Target, the antitoxin SocA-like Panacea domain-containing protein from Roseateles (possibly one domain of it): MPSTAKKIAEYILAAFQEVGDPITTAKLHKLLYYVQGWHLANFDEPAFEERFEAWMHGPSCPEIDALYGDHWHCPITERIAQPKDLGERLQKHVDEIIDLYGVDTGYSLHMRTRYEAPWNEARKDFSRHEPGCTEEISHESMKRFFQAEAARPEAA

Binder, the 86-residue starting design: PPMSPEEIEAQIEALLEQLSGLILQYLASSSEDEKDEIEMQMYAVLDALEIALLELARSPRYRGRRNFRGYDRDHEVFREFRQYFR

Structure prediction before any mutation:
Amino acid sequence: MPSTAKKIAEYILAAFQEVGDPITTAKLHKLLYYVQGWHLANFDEPAFEERFEAWMHGPSCPEIDALYGDHWHCPITERIAQPKDLGERLQKHVDEIIDLYGVDTGYSLHMRTRYEAPWNEARKDFSRHEPGCTEEISHESMKRFFQAEAARPEAA
Amino acid sequence: PPMSPEEIEAQIEALLEQLSGLILQYLASSSEDEKDEIEMQMYAVLDALEIALLELARSPRYRGRRNFRGYDRDHEVFREFRQYFR
């Protein structure tokens, strides 16, 4: 059974707070996006059911925005209790995503996601800079893209 | 050496002024290519702000405070950015 975006977000926030590097909402959205995309590619099922939308500033989860959206480009500094019952496989998956993307700024992740197929496919007739798009980034589009990424050979 | 809180605050103020100006340029532009360039600049400023705000949030002067002299999520420039770029 999938987890929730809130539970995974709390895990991510607590992990960054533990090492003294709290993150912004903008970065949280992108890390959650990569959690979901890679989970779909690796396990053929979502990590959580909450959807991502193709907002102008990149893939964003409305449920997470409702919780933390007021922070956006400010670090989230309120203390977050680490959730229980995340499950060993999901926790390991999230830790791997943090290792892969957690050193990047929200800007770097924003730029990466806007040049990737899932966001661009969901934009439909919206231009890149046109505000107001709330189109869903489908699991199928995400799975296809991240499966292709997983198939790329390592350079060395 | 690490910046003093006063130096960090001055940097944040300068970056917020830069961001405010870039928002106006973006809204005035009708060219997709020009908007791409302005957006790159806006997000570079936002990255610098993210780093500076994190440094300020670690300071004992601002730890746990809602109002970092207004350098928090309620700052008018951040609210305007959210309004226009959601």

Let me walk you around the site first. On the target, it combines helical residues, among them Tyr107, His110, Met111 and Arg114, with loops that carry Met56, His57, His73, Pro75 and His129. It is rich in histidines, with some greasy patches, basic Arg114 and Arg128, and acidic Asp21, Asp65 and Asp70.

The binder covers it mainly with its second helix. At one end, binder residues Glu32, Lys35, Asp36 and Glu39 gather around the target's His129, joined by Tyr26 from helix 1. Asp36 also pairs with target Arg128, and Glu39 with target Arg114. Midway, Tyr43 lies against target Tyr107 and His110. At the far end, Leu53 and Leu54 rest on target Pro75, and Arg58 pairs with target Asp21. The third helix brings Phe78 and Phe81 to target His73, and the tail adds Phe85 and Arg86.

None of this was measured: the structures and the binding outcomes alike were computed, and whether any of these proteins truly binds is unknown. Each mutant was built on the current lead, which at first was the starting design.

## Trial 1: R82K/R86Y

The first mutant carried two replacements near the binder's C-terminus, R82K in helix 3 and R86Y in the tail. Predicted affinity was about the same, so the starting design stayed the current lead. Arg82 had touched target Asp70 and Trp72; Lys82 kept only Trp72. Arg86 had lain on target Trp55 and paired with target Asp65, whereas Tyr86 moved to target His57 and Trp72. The aromatic ring probably made up in surface contact for some of the lost charge pairing.

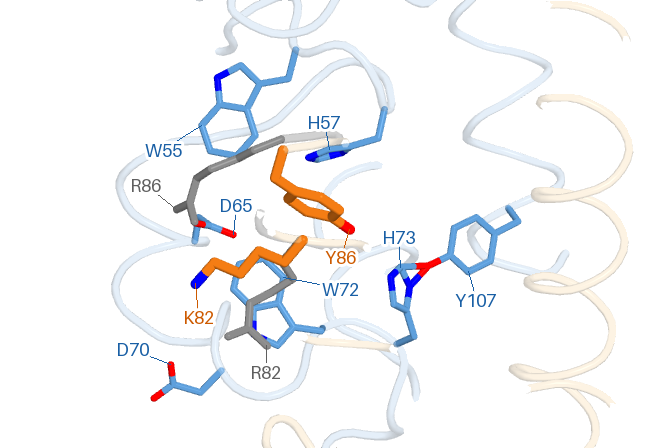
R82K/R86Y in close-up, with the old side chains gray, the new ones orange and target residues, including Trp55, Asp65 and Trp72, in blue. Only one of the repeated predictions is pictured each time, with dashes for its possible hydrogen bonds; the text follows the consensus of the predictions, so the two can differ.

## Trial 2: E50D

Next came a single replacement in the middle of helix 2, E50D, made on the starting design. Predicted affinity did not move appreciably, and the lead was kept. Glu50 had rested against target Thr24. Asp50 has the same charge on a shorter side chain, and it made only marginal contact with target Thr24, His73 and Pro75. The lost reach apparently cost little.

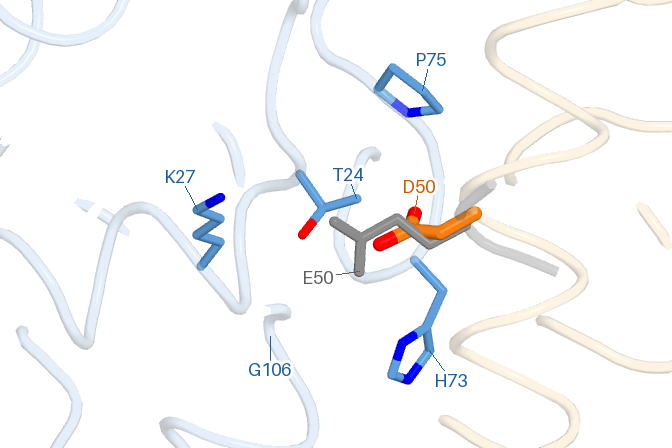
E50D in close-up, with target residues Thr24, Lys27, His73, Pro75 and Gly106.

## Trial 3: Y43F/R86K

This mutant joined Y43F, in helix 2, to R86K, in the tail. It came out level with the current lead in predicted affinity, and the starting design carried on. Phe43 stayed against target Tyr107 and His110, as Tyr43 had. Lys86 likewise kept both the contact with target Trp55 and the salt bridge to target Asp65. Both replacements were conservative, one keeping the aromatic ring and the other the positive charge, which probably explains the small effect.

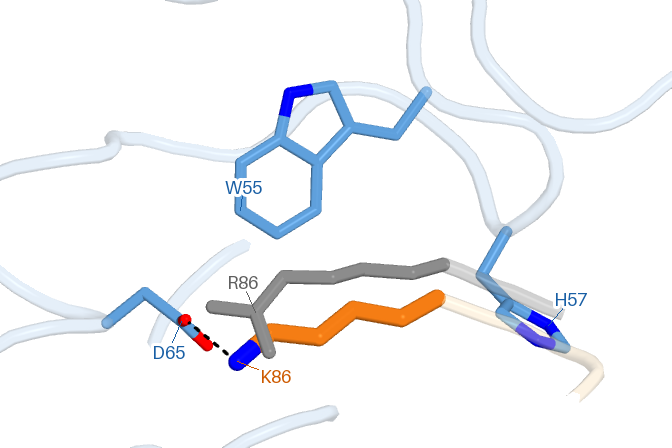
R86K in close-up, with target residues Trp55, His57 and Asp65.

## Trial 4: L46T/F81N

Here two hydrophobic side chains became polar: L46T in helix 2 and F81N in helix 3. Predicted affinity was again about equal, and neither replacement was carried forward. Both original residues had sat on target His73. Thr46 still did, but Asn81 had no lasting contact with the target. Around them, binder Leu49 and Leu53 moved onto His73 and Arg66 hydrogen-bonded to target His71, while Arg73 let go of target Asp70 and His71. Those neighboring contacts may have compensated for the loss at position 81.

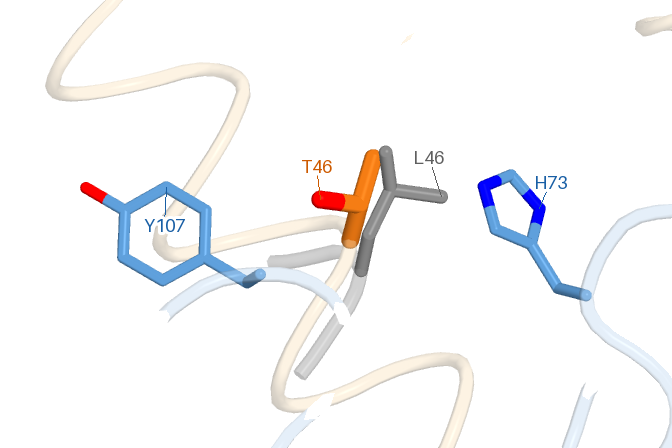
L46T in close-up, with target residues His73 and Tyr107.

## Trial 5: R86V

The tail position came up again, this time alone, as R86V. The prediction put its affinity on a par with the current lead, which did not change. Val86 still touched target Trp55 but, being uncharged, could not keep the salt bridge to target Asp65. Binder Arg73 also lost its contact with target His71. With lysine, tyrosine and now valine all giving similar outcomes, the charge at position 86 looks dispensable in these models.

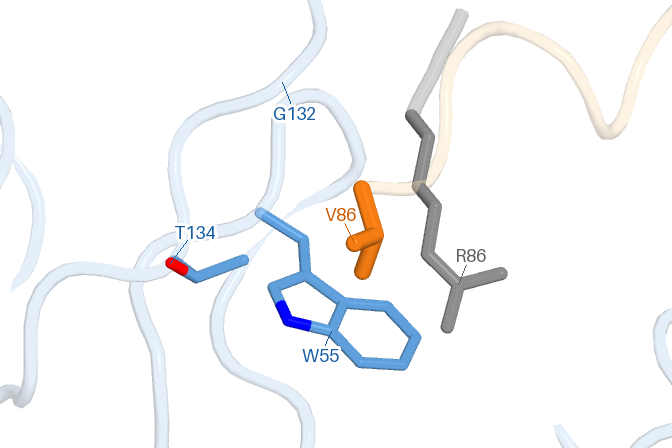
R86V in close-up, the old binder laid onto the new pose, with target residues Trp55, Gly132 and Thr134.

## Trial 6: L54A

Toward the end of helix 2, L54A trimmed a leucine that had lain against target Pro22 and Pro75. Predicted affinity was about the same, and the starting design remained the lead. Ala54 had only a faint contact with Pro75. Elsewhere, binder Arg58 settled on target Gly20, while Lys35 left target His129 and Arg86 left target Trp55. A smaller side chain naturally covers less of the prolines, yet the model registered no clear penalty.

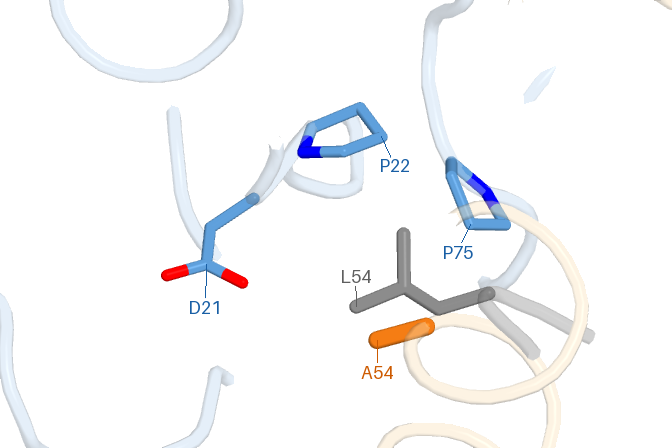
L54A in close-up, with target residues Asp21, Pro22 and Pro75.

## Trial 7: E32D/Y43W

Two helix 2 replacements were combined here, E32D near the start of the helix and Y43W in its middle. The mutant was predicted to bind about as well as the current lead, so nothing was adopted. Glu32 had pressed against target His129; the shorter Asp32 only grazed Ser127, Arg128 and His129. Trp43 kept Tyr43's contacts with target Tyr107 and His110, then added Gly106 and a hydrogen bond to His110. The larger aromatic may have balanced the weaker contact at 32, but the pair cannot separate the two effects.

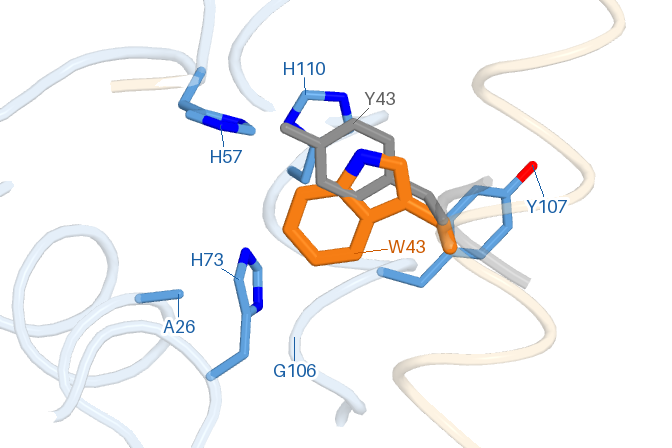
Y43W in close-up, with target residues including His73, Gly106, Tyr107 and His110.

## Trial 8: M40E/L54V

This mutant paired M40E, in the middle of helix 2, with L54V, further along it. Predicted affinity was higher, and the mutant became the current lead, so both replacements were carried forward. The local contacts hardly account for it. Glu40, like Met40, was only at the fringe of target Tyr107, and Val54 covered the same target Pro22 and Pro75 as Leu54. Away from the edits, binder Arg73 gained a salt bridge with target Asp70 and lost target His71. Which replacement mattered is unresolved.

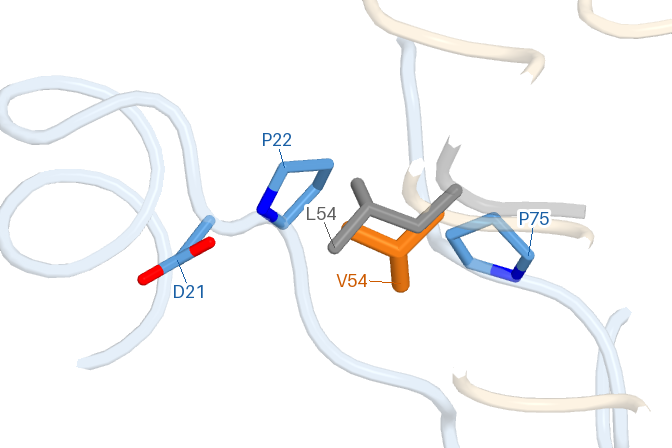
L54V in close-up, with target residues Asp21, Pro22 and Pro75.

## Trial 9: E39R/F78M

Built on the new lead, this mutant combined E39R in helix 2 with F78M in helix 3. Its predicted affinity was lower, and the lead stood. Glu39 had paired with target Arg114 and also met target His129. Arg39 kept His129 but not the salt bridge. Met78 held on to target His73 and lost Cys74. Placing a positive charge near Arg114 is a plausible cause, though F78M could have contributed.

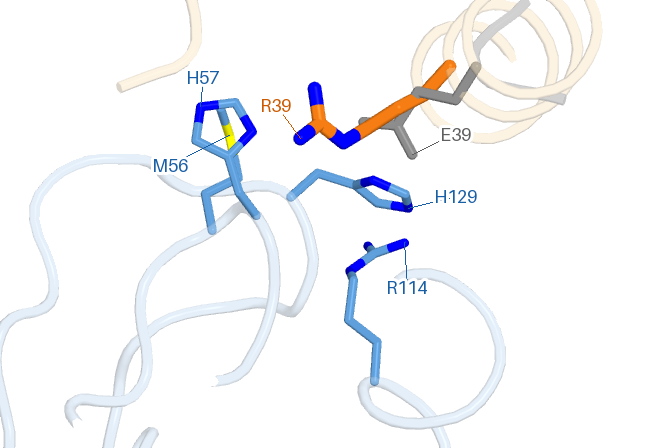
E39R in close-up, with target residues Met56, His57, Arg114 and His129.

## Trial 10: N67L

In the loop before helix 3, N67L replaced a polar residue that had no lasting contact with the target. Predicted affinity was essentially unchanged, and the current lead was retained. Leu67 did reach target Pro75, a sensible partner for a greasy side chain. Binder Tyr43 also gained a hydrogen bond to target His57, while Leu46 came away from target His73. The new contact brought no clear predicted benefit.

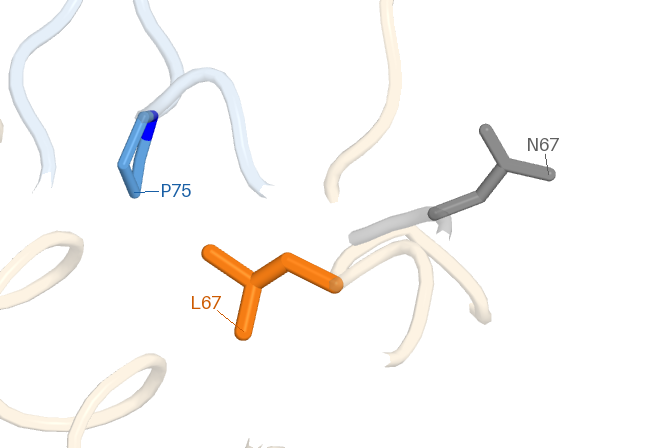
N67L in close-up, the old binder laid onto the new pose, with target residue Pro75.

## Trial 11: Y26W/Y43A

One aromatic was enlarged and another removed: Y26W in helix 1 and Y43A in helix 2. The outcome was a predicted affinity close to the current lead's, and the lead was kept. Trp26 lay firmly on target Met56 and His129, where Tyr26 had made slight contact in this lead. Ala43 kept only target Met111, giving up Tyr107, His110 and a hydrogen bond to His110. The bulk gained at 26 may have offset the bulk lost at 43.

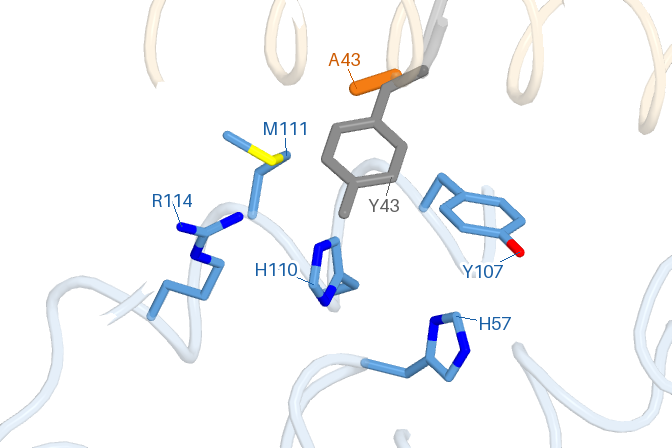
Y43A in close-up, with target residues His57, Tyr107, His110, Met111 and Arg114.

## Trial 12: F85I

Back in the tail, F85I swapped an aromatic for a branched aliphatic. Predicted affinity was roughly unchanged, and the replacement was not carried forward. Phe85 had covered target Met56, with its backbone hydrogen-bonded to target His57. Ile85 lost that bond and sat on His57 and Trp72 instead. Binder Tyr26 took up contact with target His129, while Tyr43 left His110. Since isoleucine is still hydrophobic, it could find other greasy surface nearby.

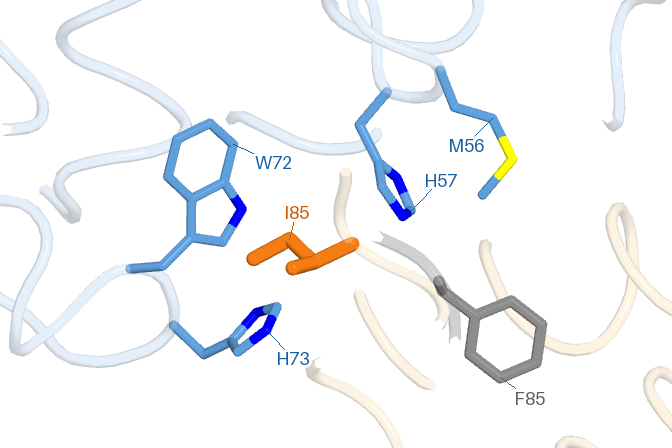
F85I in close-up, with target residues Met56, His57, Trp72 and His73.

## Trial 13: A44L/Y84F

A44L in helix 2 and Y84F in helix 3 were tested together. Predicted affinity was much the same as the current lead's, and the lead did not change. Both positions lie at the edge of the interface. Ala44 had only brushed target Tyr107, and Leu44 had no lasting contact. Phe84, like Tyr84, was marginal to target Pro131. With so little contact before or after, a small effect is unsurprising.

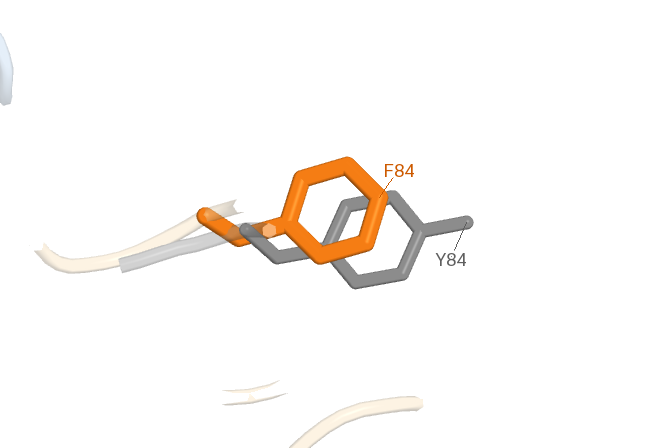
Y84F in close-up, with no target residue near enough to be drawn.

## Trial 14: E39V

Position 39 returned as a single replacement, E39V. Predicted affinity was much higher, and this mutant became the current lead, adding E39V to M40E/L54V. Val39 gave up the salt bridge to target Arg114 and the hydrogen bond to target His129, but lay against Met56 and His129. Binder Asp36 took over the pairing with Arg114, and Tyr26 engaged His129 again. A likely reason is that a small hydrophobic side chain suits Met56 while a neighbor still answers Arg114's charge.

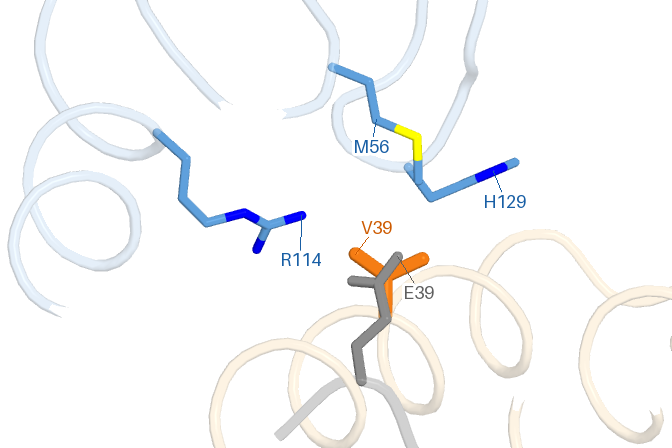
E39V in close-up, with target residues Met56, Arg114 and His129.

## Trial 15: L53G/R66T

The last mutant combined L53G, late in helix 2, with R66T in the following loop. Predicted affinity was lower, and the lead was unchanged. Gly53 retained only a trace of contact with target Pro75. Arg66 had paired with target Asp70 and Glu78; Thr66 merely touched Glu78. Tyr26 and Glu32 also lost their hold on target His129, despite new hydrogen bonds elsewhere. Losing Arg66's charge is a likely contributor, but L53G was never tested apart from it.

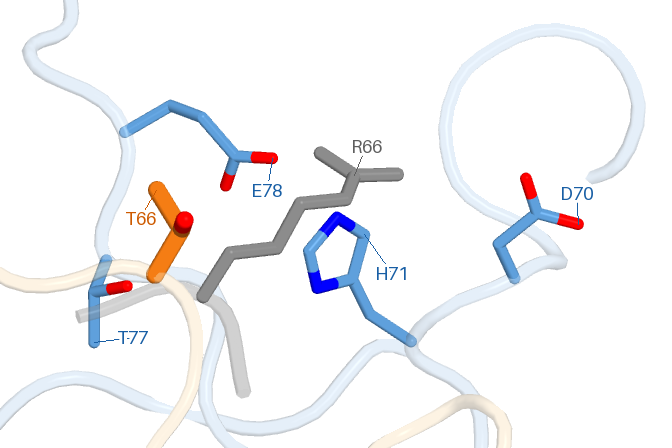
R66T in close-up, with target residues Asp70, His71, Thr77 and Glu78.

## The final design

The overall best was the E39V mutant, which carries M40E, L54V and E39V: PPMSPEEIEAQIEALLEQLSGLILQYLASSSEDEKDEIVEQMYAVLDALEIALVELARSPRYRGRRNFRGYDRDHEVFREFRQYFR

Its predicted affinity is much higher than the starting design's, and the modelled interface is confident. In it, Glu40 and Asp36 both pair with target Arg114, beside Val39 on Met56 and His129.

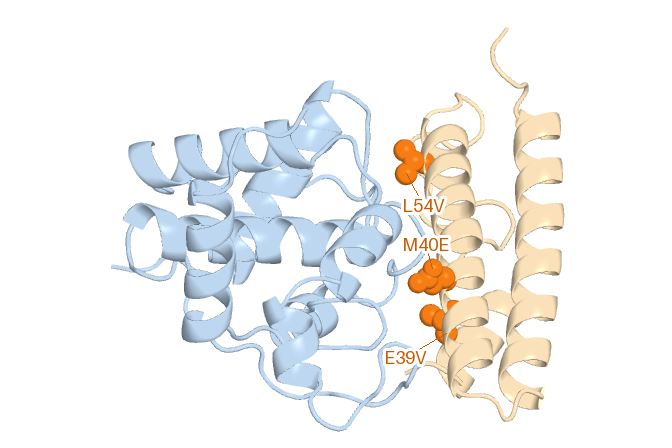
The whole final complex, target pale blue and binder pale orange, with the side chains that differ from the start as orange spheres.

## What this target wants from a binder

The predictions favor a second helix that does most of the work. Near target Met56 and His129, position 39 favors a small hydrophobic side chain, with acids at 36 and 40 to answer Arg114. Arginine at 39 is best avoided, though its one trial also included F78M. Near Pro22 and Pro75, valine at 54 is a good choice; alanine was tolerated, and valine's own share of the gain is unknown.

In the loop, the predictions favor keeping Arg66 opposite Asp70 and Glu78, and Leu53 near Pro75, with the caveat that those two were only changed together. Position 43 accepted phenylalanine, tryptophan and even alanine, always alongside another edit, so an aromatic there looks reasonable but not essential. Position 86 is freer still: its salt bridge with Asp65 could go without a clear predicted cost. A new contact, then, is not in itself a gain; here the clearest one came from matching a greasy side chain to a greasy patch while the nearby charge stayed paired.